Designing a minibinder against Wag31

A phenylalanine on a loop of Wag31, a cell wall synthesis protein from Mycobacteriales, marked our site, with hydrophobic residues beside it and acidic ones further out. Facing it was a binder of 70 residues in three helices. All the structures and binding effects here were computed estimates, which would need confirming by experiment.

The target sequence: MGLSADDVRAVTFSKPPFGARGYREDDVDDFLDRVEATLRGADRLTAAEVREITFRRPRFGHRGYDEREVDAFLDLVEKTLTR

The starting binder: MSEEERRLVEELEEKISALFAELREKLRAGEISDEEFERMFREILELQAEVDAIEGGSRRERRRARKAAQ

The two are predicted to dock like this:
């Protein structure tokens, strides 16, 4: 059970529900770039680093990525890297 | 973007969120086969591609392109 680099490149996330704050898109995208690179053999991100990553809140005027979707995806990434 | 398109995007996003939540729950419970994982994740990607088509491209890809041009 595991994600491919292409899966990580393809994925995106919904906006959070109205009134909820998400994760800053830039921070999530930067981290997922590392995940993709790791799955292609160009980086060495570990499952522990995925468990420990945190993201800032969106900039003013931006809704960000839905926290629930990102958290679910990070669980998939962690599982993939643990294999 | 038209009101119809906005409503469709919201509907697709609700389905995407539900699939992510279900996938997370099954992973945590240890109750998912490799085949089921692949099928569910592929469905998420297909729905996201539909949203991208309506919105004129992936939000993630647009941000990557902007950063590369810095």
């Amino acid at each position: 059970m595991g994600l491919s680099a292409d899966d990580v490149r393809a994925v995106t996330f919904s906006k959070p529900p109205f009134g909820a704050r998400g994760y800053r898109e830039d921070d999530v995208d930067d981290f997922l770039d590392r995940v993709e690179a790791t799955l292609r053999g160009a980086d060495r991100l570990t499952a522990a680093e995925v468990r420990e990553i945190t993201f800032r809140r969106p900039r003013f005027g931006h809704r960000g990525y839905d926290e629930r979707e990102v958290d679910a995806f990070l669980d998939l990434v962690e599982k993939t890297l643990t294999r | 973007m038209s009101e119809e398109e906005r409503r469709l995007v919201e509907e697709l996003e609700e389905k995407i969120s539900a699939l992510f939540a279900e996938l997370r729950e099954k992973l945590r419970a240890g109750e998912i086969s490799d085949e089921e994982f692949e099928r569910m994740f592929r469905e998420i990607l297909e729905l996201q591609a539909e949203v991208d088509a309506i919105e004129g491209g992936s939000r993630r890809e647009r941000r990557r392109a902007r950063k590369a041009a810095q």

Each step edited the working design, meaning the best binder so far. We began with isoleucine in place of Phe20, tryptophan in place of Arg59 and asparagine in place of Arg63. Applied to this binder, these edits were predicted to be highly detrimental to binding. Phe20, on the first helix, had nestled among the target's Phe13, Glu69, Ala72 and Phe73, while the arginines had engaged its Phe13 backbone and Asp26. The variant could not be placed reliably, and the starting design stayed.

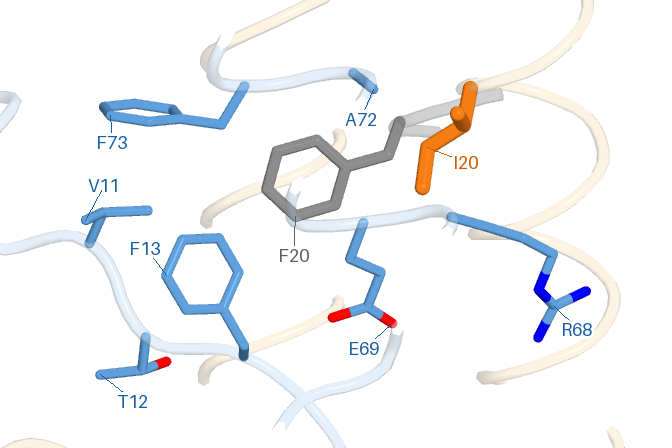
Isoleucine (orange) in place of Phe20 (gray), with target residues in blue, including Phe13, Ala72 and Phe73. Throughout, dashed lines are the polar contacts of just the one model drawn; some don't hold up in repeat predictions, and the text doesn't count them.

Proline in place of Phe20, with histidine in place of Arg60, greatly weakened predicted binding. On the third helix, Arg60 had formed salt bridges with the target's Asp29 and Asp33. Again no trustworthy complex emerged. Proline tends to break helices and histidine is mostly uncharged, so either could have been responsible.

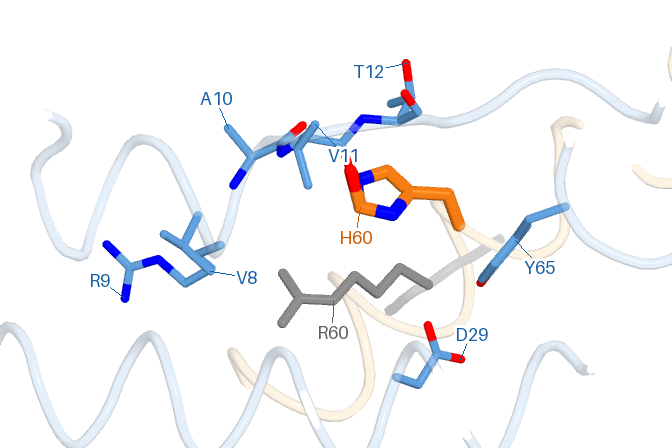
Histidine in place of Arg60, near the target's Val8, Arg9 and Asp29.

Threonine in place of Ser17 and serine in place of Arg24 were evaluated next, and the computed call was unfavorable. Threonine hydrogen-bonded to the target's Ser14 and Glu69, but the short serine only grazed the surface, giving up arginine's salt bridge to the target's Asp75. Neither edit was kept.

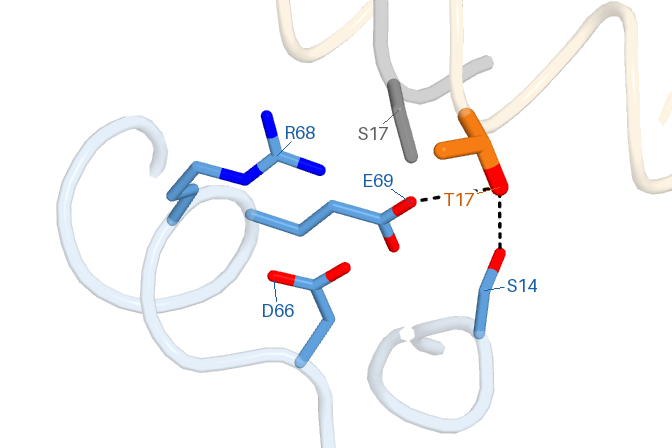
Threonine in place of Ser17, near the target's Ser14 and Glu69.

Phenylalanine in place of Leu45, glutamine in place of Ser58 and lysine in place of Arg64 were predicted to be very harmful. Leu45, on the second helix, had covered the target's Ala10 and Val11, whereas the ring met only Ala10. The binder's Phe41 also lost Val11, suggesting crowding. Lysine kept none of arginine's salt bridges, and position 58 remained out of steady contact.

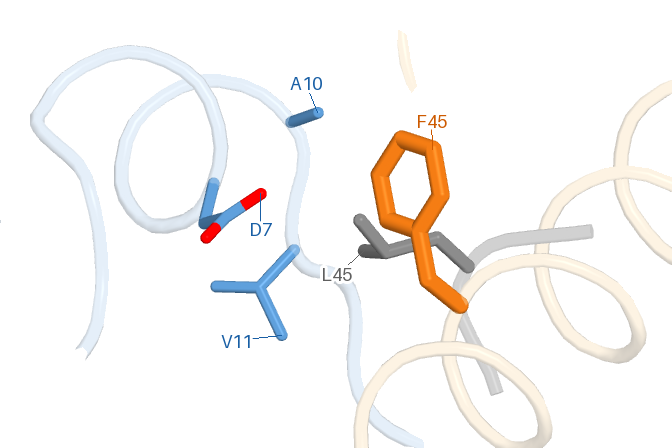
Phenylalanine in place of Leu45, near the target's Asp7, Ala10 and Val11.

Alanine in place of Glu4, with leucine in place of Ala21, strengthened predicted binding. Position 4 had no lasting contact either way, but leucine reached the target's Arg68, making added packing a plausible explanation. Both edits entered the working design. Its third helix now sat differently, with Arg60 resting on the target's Ala10.

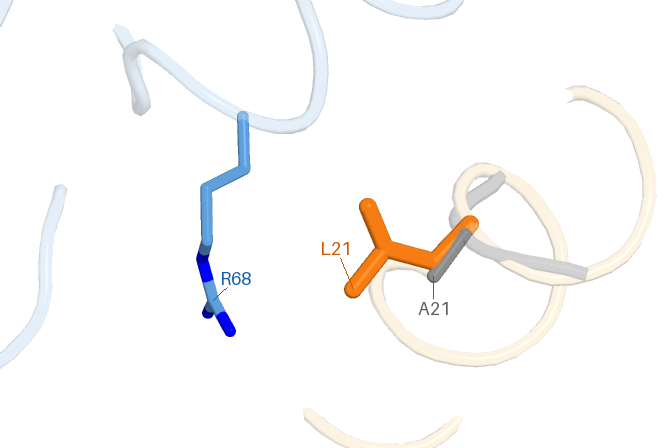
Leucine in place of Ala21, beside the target's Arg68.

For leucine in place of Arg24 and lysine in place of Leu45, the computed verdict was strongly unfavorable. Leu24 still lay against the target's Ala72 and Asp75, but the salt bridges to Asp75 from binder positions 24 and 28 vanished. Lys45 traded packing on the target's Ala10 for pairing with its Asp7, perhaps a poor exchange beside a hydrophobic patch.

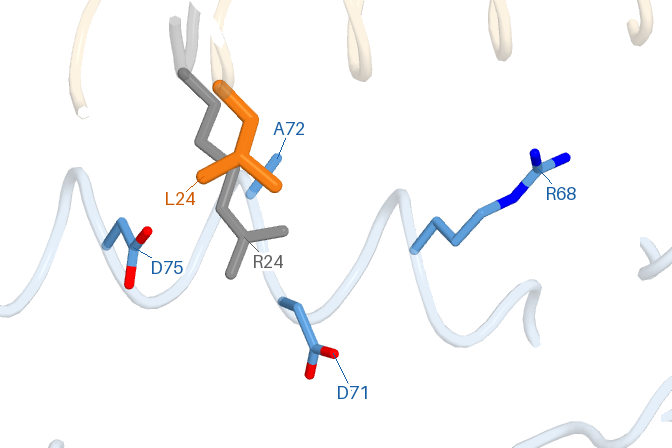
Leucine in place of Arg24, near the target's Ala72 and Asp75.

Applied together, lysine in place of Glu13 and methionine in place of Arg60 were expected to impair binding severely. The old side chains had leaned on the target's Ser14 and Ala10 respectively, and the new ones merely brushed the surface. The binder's Arg59 also changed partners, releasing the backbone of the target's Phe13.

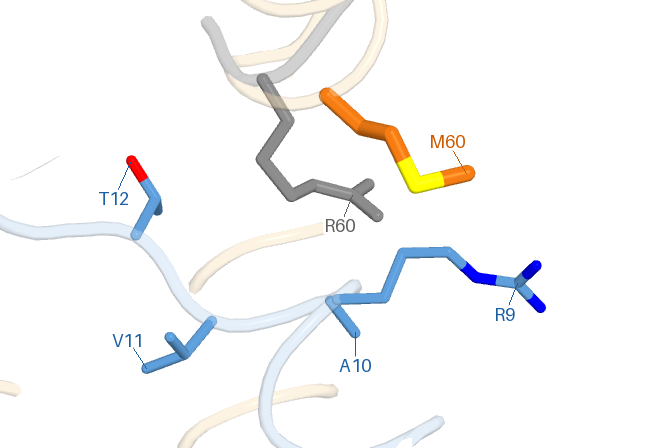
Methionine in place of Arg60, near the target's Arg9 and Ala10.

Serine in place of Ile16, histidine in place of Phe20 and tyrosine in place of Phe37 sharply weakened modelled binding. Position 16 stayed marginal. Histidine lost the target's Ala72 and Phe73, and tyrosine lost its Gly2 and Leu3. More polar rings probably suited these nonpolar surfaces less well.

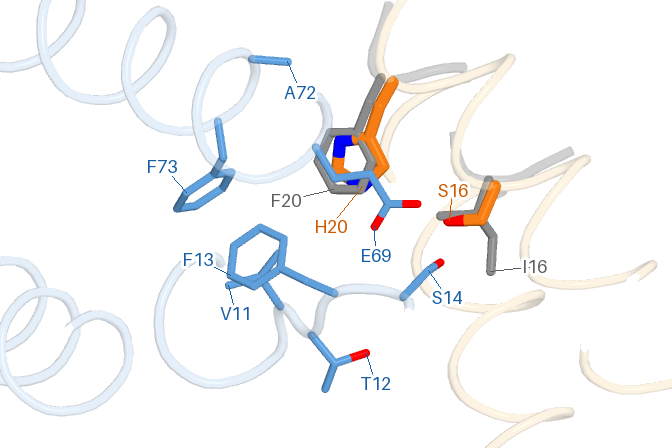
Histidine in place of Phe20 and serine in place of Ile16, near the target's Phe13, Ser14 and Glu69.

The next step put phenylalanine in place of Glu13 and glutamine in place of Arg60, and the prediction was neutral. The ring extended the packing from the target's Ser14 to its Lys15, while glutamine let go of its Ala10. Gain and loss may have cancelled, and the working design stood.

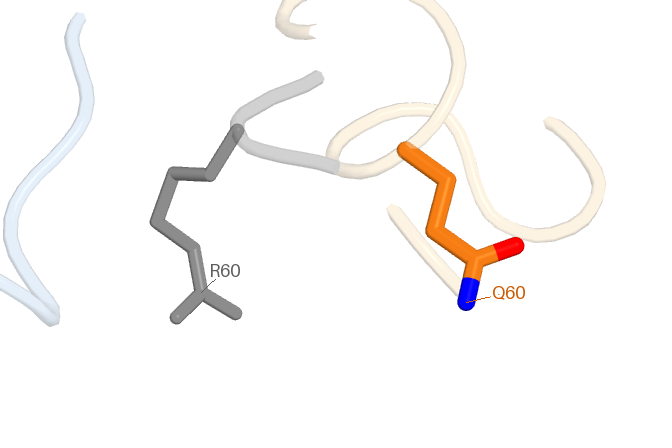
Glutamine in place of Arg60, with the old binder laid onto the new pose.

Lysine in place of Arg24 and proline in place of Arg60 were predicted to be detrimental. Lysine preserved the salt bridge to the target's Asp75, although the binder's Arg28 lost its own. Proline made no lasting contact and may have distorted the third helix, where Arg59 lost its hydrogen bond to the target's Phe13.

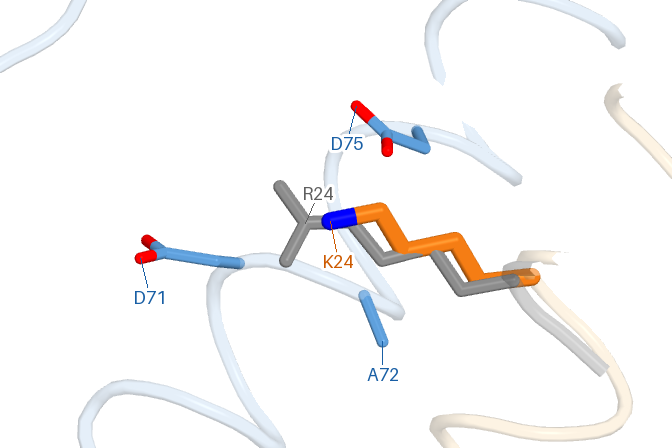
Lysine in place of Arg24, near the target's Asp71, Ala72 and Asp75.

Glycine in place of Phe20, with asparagine in place of Arg28, greatly reduced computed binding. These edits removed the ring lying against the target's phenylalanines and a charge paired with its Asp75. No dependable arrangement was found, so there were no new contacts to interpret.

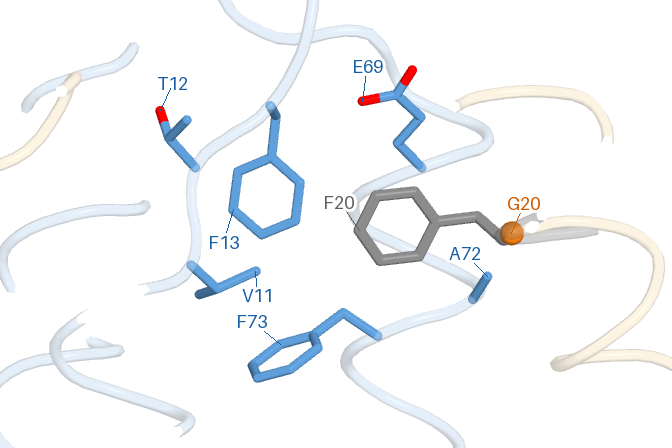
Glycine in place of Phe20, laid onto the earlier design's pose near the target's Phe13 and Phe73.

Tyrosine in place of Phe20, tryptophan in place of Leu21 and tyrosine in place of Leu27 were assessed together, and the computed call was very unfavorable. Tyr20 kept the old ring's partners, but Trp21 lost the target's Arg68, and Tyr27 lost its Met1 and Leu76. The added bulk may have kept the helix from seating closely.

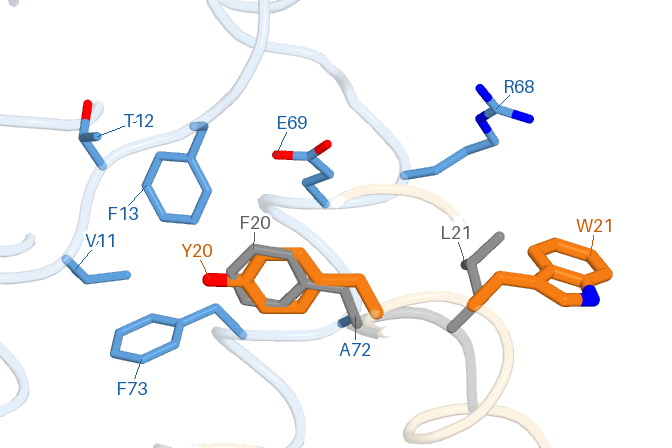
Tyrosine in place of Phe20 and tryptophan in place of Leu21, near the target's Phe13, Arg68 and Phe73.

Tryptophan in place of both Arg63 and Arg64 was predicted to be neutral for binding. Position 63 exchanged hydrogen bonds and a salt bridge with the target for packing on its Asp29 and Asp33. Position 64 stayed against the target's Arg9, now without a like charge. The trade seemed roughly even, and neither edit was kept.

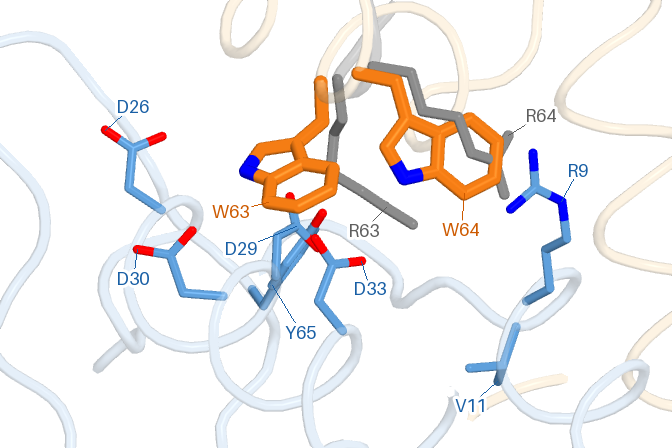
Tryptophan in place of Arg63 and Arg64, near the target's Arg9, Asp29 and Asp33.

Alanine in place of Leu19, asparagine in place of Glu38 and alanine in place of Asp52 strengthened modelled binding. None held a steady target contact before or after, so their own contacts offered no explanation. Elsewhere, the binder's Glu13 and Arg59 gained salt bridges to the target's Lys15 and Glu25, and the binder's Ser58 settled against the target's Thr12. All three edits were carried forward.

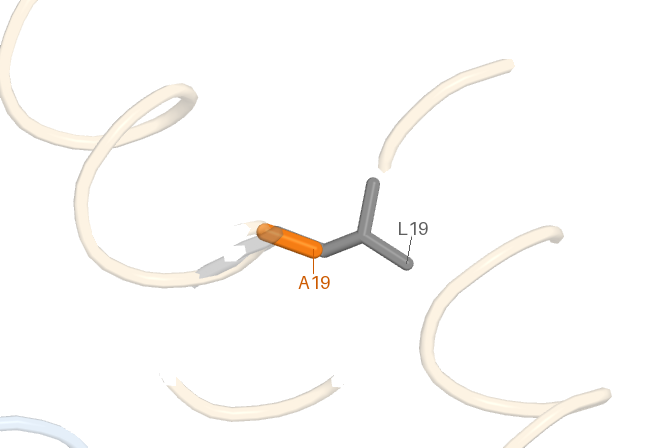
Alanine in place of Leu19, with no target residue near enough to draw.

With tryptophan in place of Val9 and aspartate in place of Glu55, the prediction was strongly unfavorable. Both old residues had only skimmed the target's Lys15, and neither replacement held any contact. The binder's Glu13 lost its bridge to that lysine and its Leu27 left the target's Met1, suggesting a wider shift of the first helix.

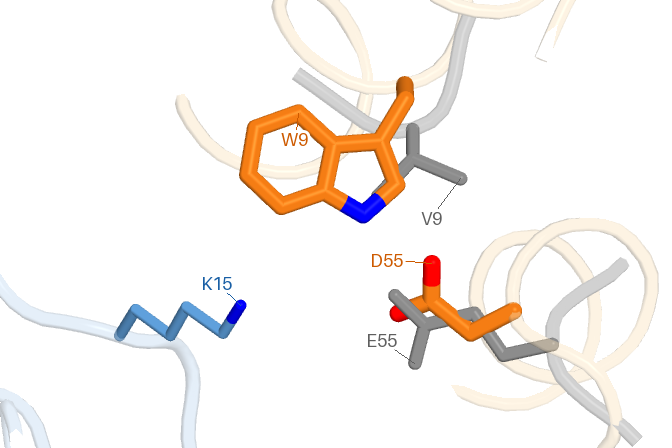
Tryptophan in place of Val9 and aspartate in place of Glu55, near the target's Lys15.

Serine in place of Arg24 and glutamine in place of Arg42 were predicted to be beneficial. Serine touched the target's Ala72 and replaced the salt bridge to its Asp75 with a hydrogen bond. Gln42 hydrogen-bonded to the target's Asp7, where arginine had had no steady partner. The same serine had belonged to a losing pair earlier, so its value may have depended on context, or glutamine may have supplied the gain. Both joined the working design.

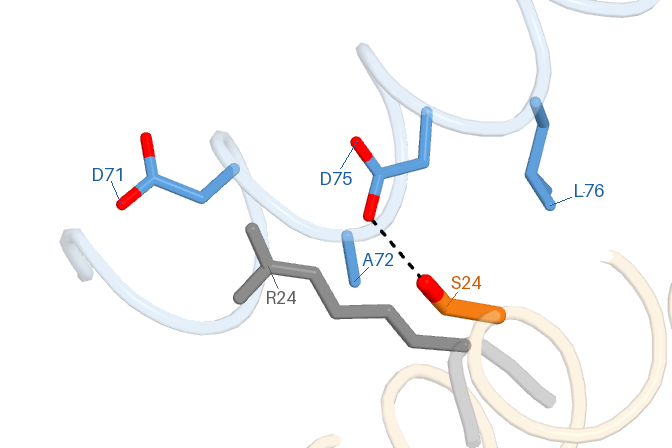
Serine in place of Arg24, near the target's Ala72 and Asp75.

Glutamate in place of both Arg6 and Leu8 left predicted binding about as it was. Neither position engaged the target steadily before or after, and the edits were set aside.

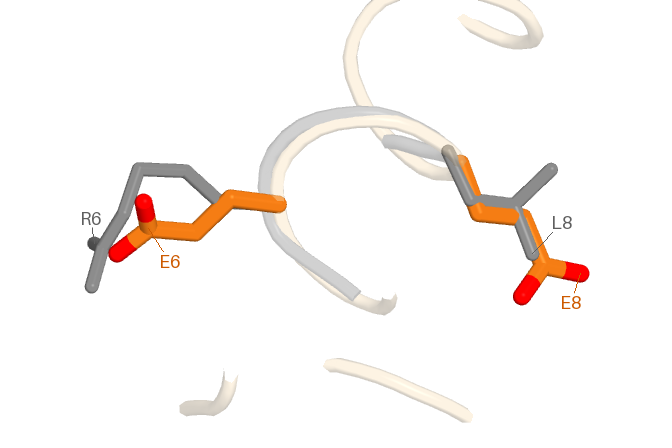
Glutamate in place of Arg6 and Leu8, with no target residue near enough to draw.

The best design overall thus carried Ala4, Ala19, Leu21, Ser24, Asn38, Gln42 and Ala52. It was predicted to bind far better than the start, with a confidently modelled interface.

Its sequence: MSEAERRLVEELEEKISAAFLELSEKLRAGEISDEEFNRMFQEILELQAEVAAIEGGSRRERRRARKAAQ

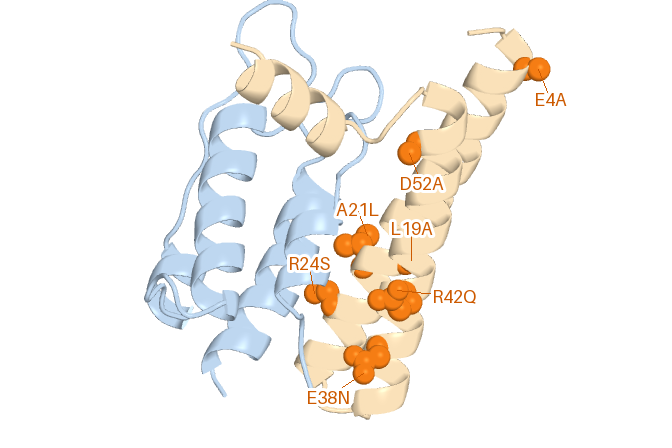
The final complex, with the target pale blue, the binder pale orange and the changed side chains as orange spheres.

So what did this target want? The predictions favored a hydrophobic center, with the binder's Phe20 against the target's Phe13 and Phe73. Around it, the binder's Leu23, Leu27, Phe37, Phe41 and Leu45 covered the target's Met1, Leu3, Ala10, Val11 and Leu76. Every step that replaced Phe20 or Leu45 fared far worse, though always alongside other edits.

At the rim, the favored design offered hydrogen bonds from Ser17, Ser24, Gln42 and Gln48, and paired its Glu13 and Arg28 with the target's Lys15 and Asp75. Its third helix presented Arg59, Arg60, Arg63 and Lys67 to the target's acidic stretch from Glu25 to Asp33, although some combinations tolerated glutamine at binder position 60 or tryptophan at 63 and 64. The predictions argued against prolines in the contacting helices, against bulky additions at binder positions 9, 21 and 27, and against making the hydrophobic center smaller, more crowded or more polar.